Side-chain swaps in a nanobody directed at a Desulfovibrionaceae HPt domain-containing protein

The site on this HPt domain-containing protein from Desulfovibrionaceae posed a mixed chemical problem: its helices displayed aliphatic and aromatic side chains among numerous carboxylates. A binder had to cover the nonpolar surface while leaving the acidic groups either solvated or paired with polar partners.

Target sequence: MIFKDYADHFELDKALERFCGDKELLCEAIAIYKEEAKKHLAIIETLLQTGDLQKASLHAHTLKGESGAVGAKAAQFASDKLEKATKNNELKSSQELYKKVIEEANLAFKVLPETVEQI

Starting nanobody (VHH, 120 residues): QGQLVESGGGLVQPGGSLRLSCADAGSTEGHFISGWYRQAPGKERELVARIGYRGLIAYADFVKGRFTISRDNAKSTLYLQMNSLKPEDTAMYYCAKQDIFSIETGLAYWGQGTRVTVSA

All structures were predicted, and every binding outcome was computed from their interfaces rather than measured. Each trial applied one or more swaps to the template, meaning the best design up to that point. Residues were numbered sequentially along each chain, without an antibody numbering scheme.

1. The swap I33P replaced a CDR1 isoleucine that lay against target L25. As a result, much of the predicted affinity was lost, and the template was kept. The variant could not be placed reliably on the target, so no new contacts could be assigned. Proline restricts the backbone and lacks an amide hydrogen, and it may have distorted the base of the loop.

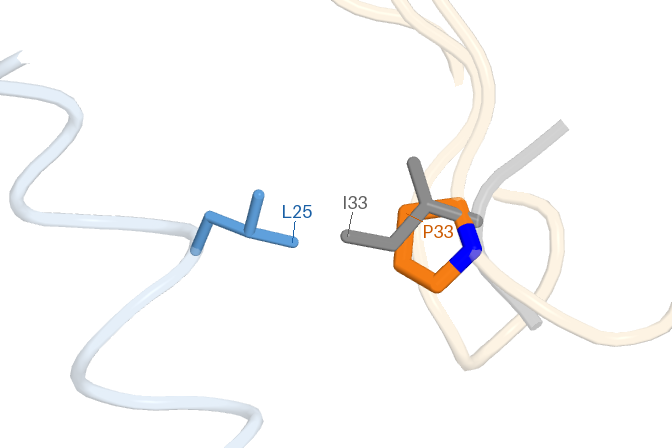
I33P beside target L25, with the old side chain in gray, the new one in orange and the target in blue. Only one of the repeated predictions is pictured each time, with dashes for its possible hydrogen bonds; some don't hold up in repeat predictions, and the text doesn't count them.

2. L56I altered a CDR2 residue touching target E24, and I100L a CDR3 residue touching target F19, E28 and A29. Predicted affinity was maintained relative to the template, and neither swap was adopted. Both positions kept their partners, while binder I56 and R54 added packing against target E28. The two sites appeared to tolerate a change in aliphatic branching.

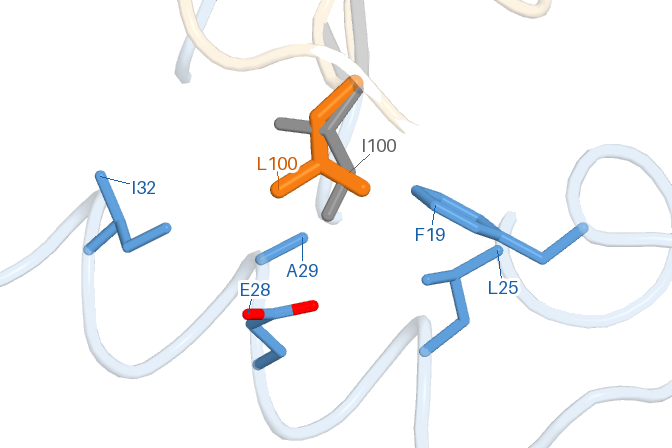
I100L among target F19, L25, E28, A29 and I32.

3. I103L and E104P were combined in CDR3, where the isoleucine had contacted target R18 and F19, and the glutamate target R18. With both in place, the binder was predicted to match the template, which was retained. Binder L103 kept only target F19, and P104 still rested on target R18, suggesting that the negative charge at 104 was dispensable.

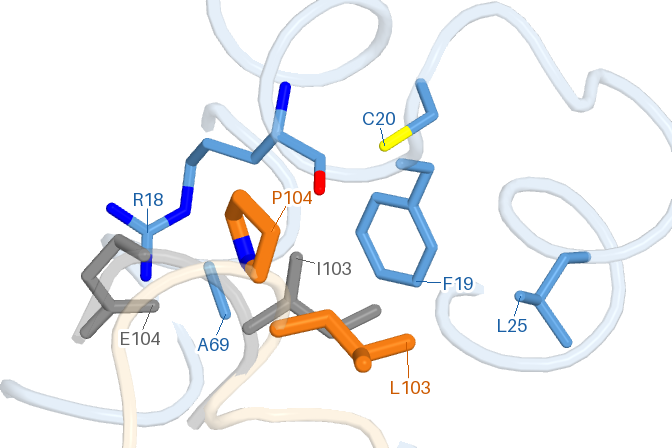
I103L and E104P with target R18, F19, C20, L25 and A69.

4. E104G removed the side chain that had leaned on target R18. As a result, predicted affinity was gained, and the variant became the template. The glycine only grazed that arginine, but binder F101 now reached target V70, and binder I103 exchanged target R18 for L25. Glycine's small size and backbone freedom may have let CDR3 settle onto the nonpolar surface.

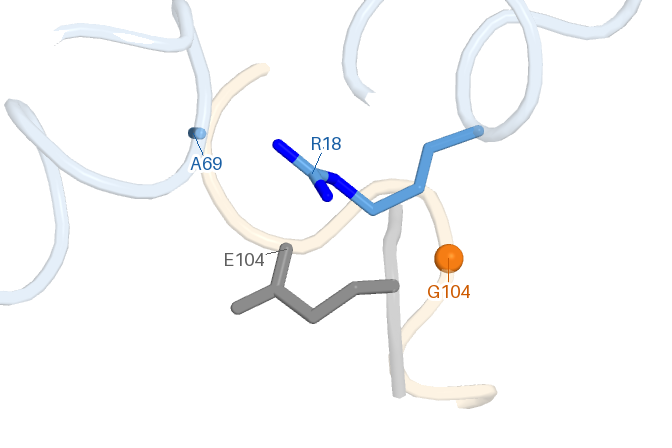
E104G near target R18 and A69.

5. R50A and G52V were made together in CDR2. The arginine had formed a salt bridge with target D22 and touched L25, while the glycine had scarcely met target E28. Computed affinity decreased relative to the template, and both swaps were dropped. Binder A50 had no stable contact, V52 pressed against target E28, and the backbone hydrogen bonds from binder Y53 and R54 to that glutamate disappeared. New contacts, including a salt bridge from binder R54 to target E28, evidently did not compensate. Either the missing arginine or crowding by valine could have been responsible.

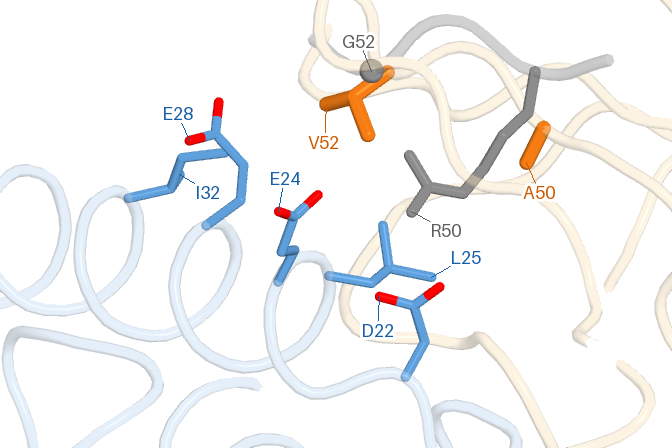
R50A and G52V with target D22, E24, L25, E28 and I32.

6. I33V shortened the CDR1 side chain resting on target L25. With valine in place, the binder outperformed the template in the prediction and replaced it. The same contact persisted and no others changed, so the contacts did not explain the gain. Unlike proline, valine preserved the β-branching and backbone amide of isoleucine.

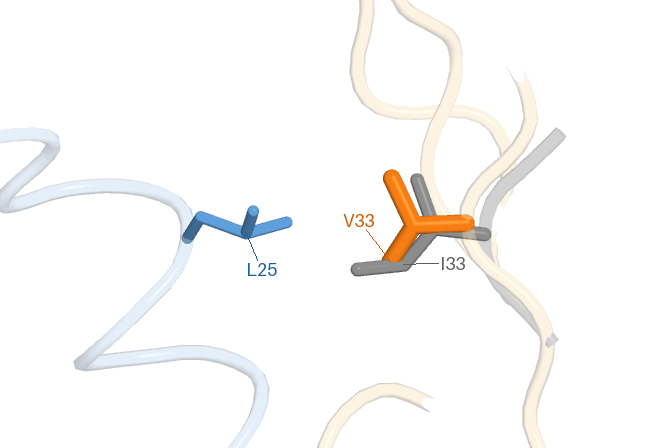
I33V next to target L25.

7. Y53H was paired with L56I in CDR2. The tyrosine had touched target I32 and made a backbone hydrogen bond to target E28, and the leucine had contacted target E24. Modelled affinity was maintained, and the template stood. Binder H53 preserved both interactions and I56 added target E28, while binder R54 gained target I32 and F101 lost target A29. A smaller ring seemed sufficient at 53.

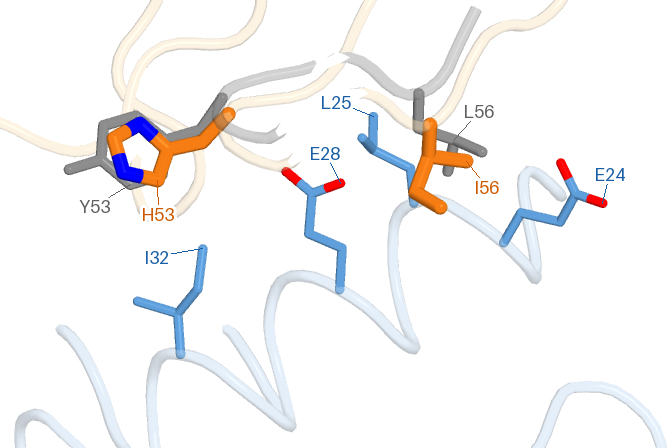
Y53H and L56I with target E24, L25, E28 and I32.

8. G104S introduced a small polar side chain where glycine had only brushed target R18. As a result, predicted affinity was lost, and glycine was kept. The serine packed against that arginine and binder R54 reached target I32, but binder I103 left target L25. Even a short side chain may have disfavored the loop shape that glycine allowed.

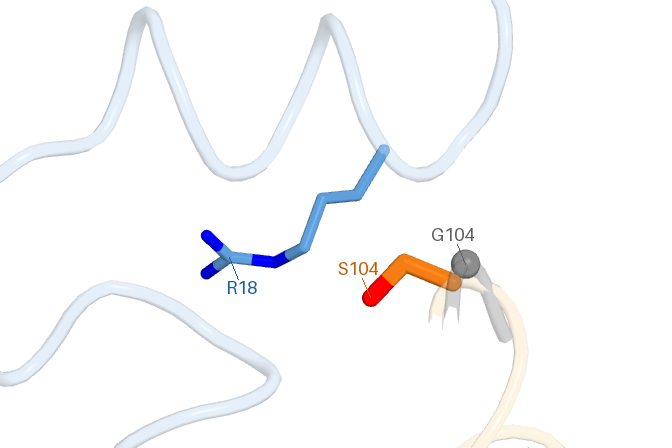
G104S beside target R18.

9. R50L replaced the arginine that paired with target D22 and lay against target L25. Expected affinity decreased sharply relative to the template, and the swap was discarded. The leucine hardly reached either residue, and binder R54 lost its salt bridge to target E35 while gaining contact with target I32. Leucine probably lacked both the charge to engage the aspartate and the size to offer packing instead.

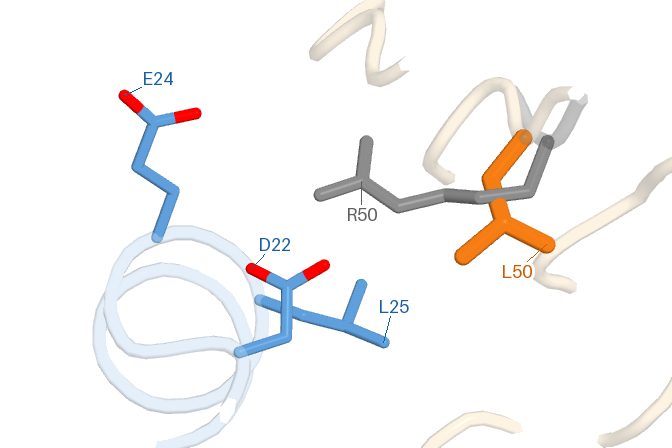
R50L with target D22, E24 and L25.

10. Y53F removed the hydroxyl from the residue that engaged target E28 and I32. The accompanying F101P replaced a CDR3 ring seated among target A29, I32, Y33, E66, A69 and V70. With both in place, the binder was predicted to underperform the template and was set aside. Binder P101 contacted only target G65 and E66, and binder I100 lost target F19 and L25, which F53 now touched. Loss of the ring at 101 was the likelier cause, although the swaps were not separated.

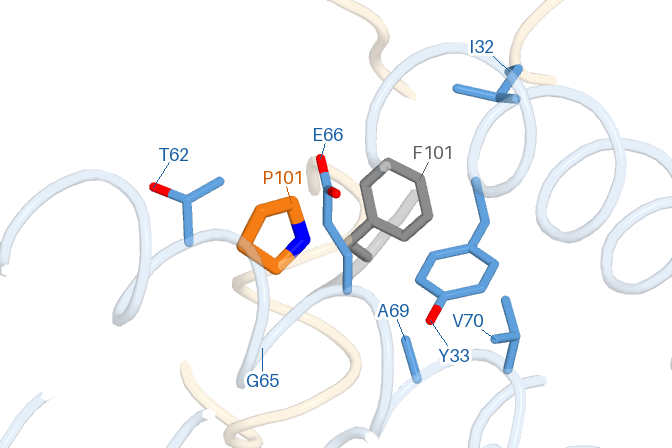
F101P among target I32, Y33, G65, E66, A69 and V70.

11. G104D placed a carboxylate where glycine had made marginal contact with target R18. Computed affinity was lost as a result, and the template was unchanged. The aspartate formed a salt bridge with that arginine, yet binder I103 again left target L25. As with glutamate and serine, contact with the arginine apparently counted for less than the fit afforded by glycine.

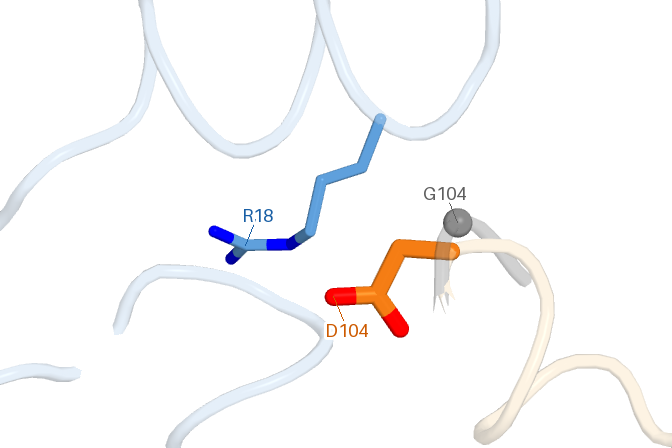
G104D beside target R18.

12. L56N and F101N put amides in place of the leucine touching target E24 and the phenylalanine in the patch around target I32, Y33 and V70. Predicted affinity decreased greatly relative to the template, and neither swap was kept. Binder N56 still met target E24, but N101 only skimmed the patch, and I103 lost target L25. This again suggested a need for nonpolar bulk at 101, though a cost from L56N could not be excluded.

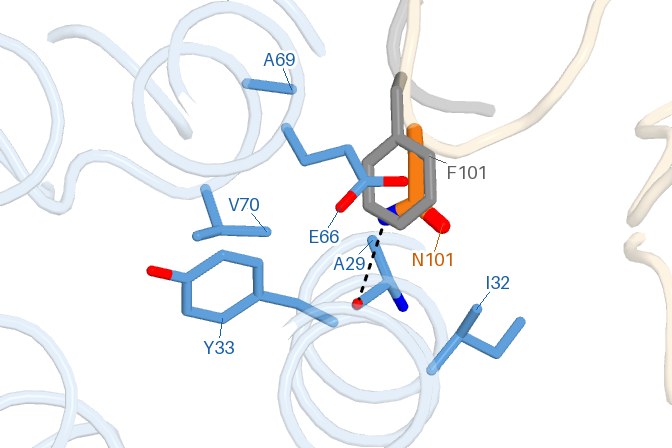
F101N among target A29, I32, Y33, E66, A69 and V70.

13. G52S and Y53P changed adjacent CDR2 residues. The glycine had lightly touched target L25 and E28, while the tyrosine had contacted target I32 and bonded to E28 through its backbone. With both in place, the binder outperformed the template in the prediction and was carried forward. Binder P53 kept target I32 but gave up the backbone bond, and S52 now hydrogen-bonded to target E28. Binder H31 also gained a hydrogen bond to target E36, while I103 lost target L25. Serine may have supplied the donor that proline lacked while proline stiffened the loop, but neither could be credited alone.

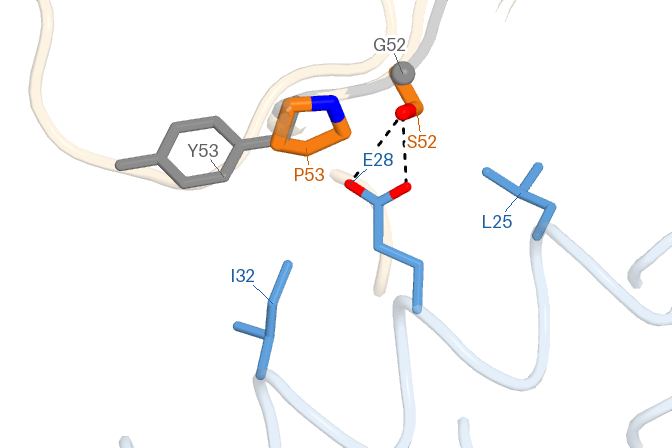
G52S and Y53P with target L25, E28 and I32.

14. R50W replaced an arginine whose one steady contact was by then the salt bridge to target D22. Predicted affinity was neither gained nor lost, and arginine was retained. The tryptophan lacked the salt bridge but lay against target L25. Its large ring plausibly made up the difference through packing that alanine and leucine had been too small to provide.

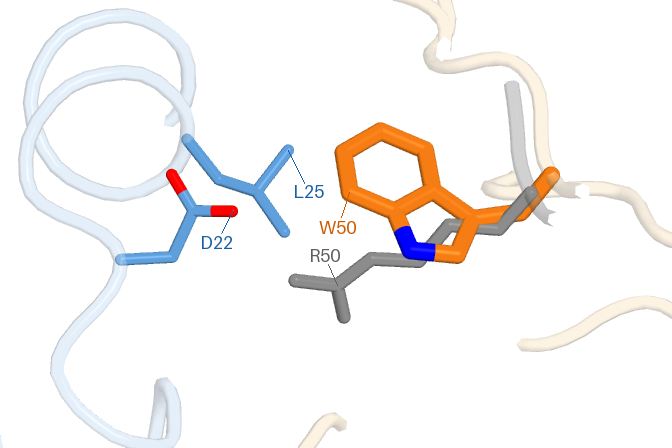
R50W with target D22 and L25.

15. I103L, now made alone, altered the CDR3 residue resting on target F19. Modelled affinity was maintained relative to the template, and the swap was not adopted. The leucine kept target F19 and added L25, while binder R54 gained target I32. Contact between position 103 and target L25 therefore seemed insufficient by itself to explain the advantage of G104.

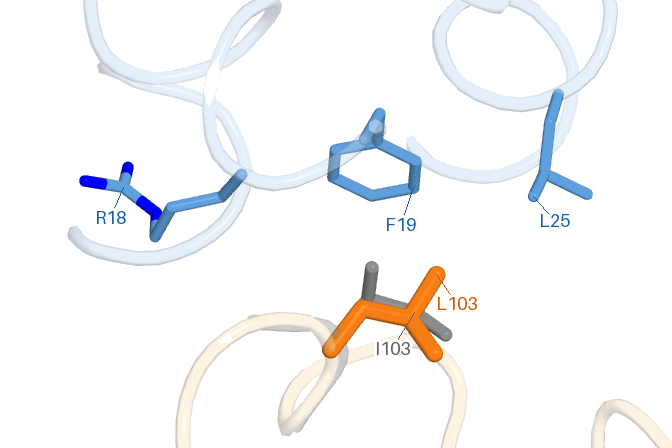
I103L with target R18, F19 and L25.

16. P53K put a flexible, positively charged side chain in place of the proline lying on target I32. With lysine in place, the binder was predicted to underperform the template, and proline was kept. Binder K53 left target I32 and made only slight contact with E28, although binder L56 gained target E28 and I100 gained target I32. Nearby acidic groups apparently could not repay the loss of the packing that each ring at 53 had provided.

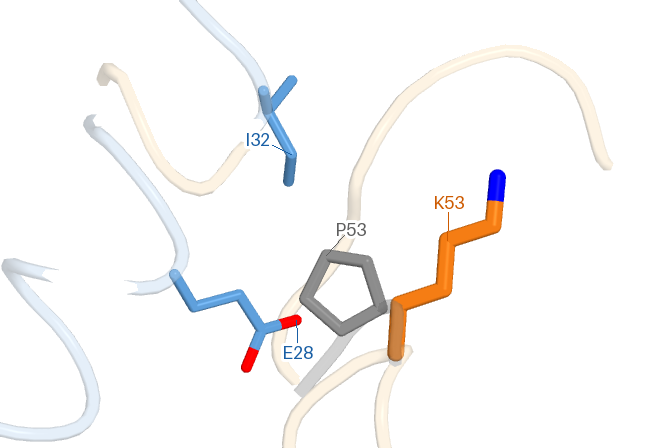
P53K with target E28 and I32.

The best design overall came from trial 13. It carried I33V, G52S, Y53P and E104G, ranked far above the start in predicted binding, and had a confidently modelled interface.

Final sequence: QGQLVESGGGLVQPGGSLRLSCADAGSTEGHFVSGWYRQAPGKERELVARISPRGLIAYADFVKGRFTISRDNAKSTLYLQMNSLKPEDTAMYYCAKQDIFSIGTGLAYWGQGTRVTVSA

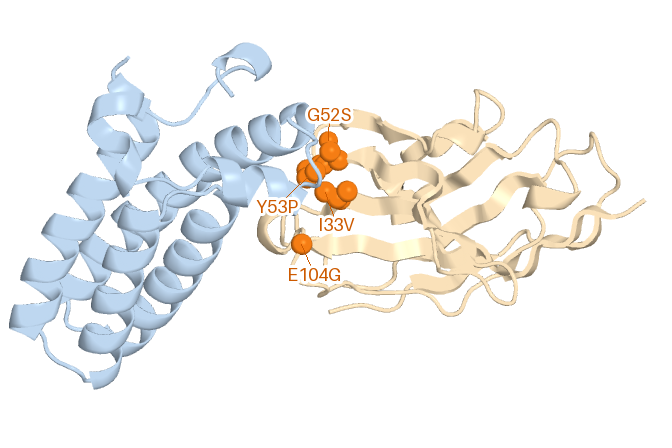
The final complex, with the target in pale blue, the binder in pale orange and the side chains that differ from the start as orange spheres.

The predictions favored a nonpolar CDR3 at the center of the interface. Binder F101 covered target I32, Y33, E66, A69 and V70, while isoleucine or leucine at 100 and 103 covered target F19. Glycine was preferred at 104, and valine at 33. Around this center, polar groups met the target's carboxylates: binder H31, R50, S52 and R54 paired with target E36, D22, E28 and E35, respectively. Position 50 was best served by a large side chain, arginine or tryptophan, and 56 accepted leucine or isoleucine. Position 53 favored a ring against target I32, with proline next to S52 ranking highest.

The predictions disfavored proline at 33, leucine at 50, lysine at 53, and serine or an acidic residue at 104, even when a salt bridge formed. On the less direct evidence of paired swaps, they also argued against combining alanine at 50 with valine at 52, and against giving up the aromatic ring at 101.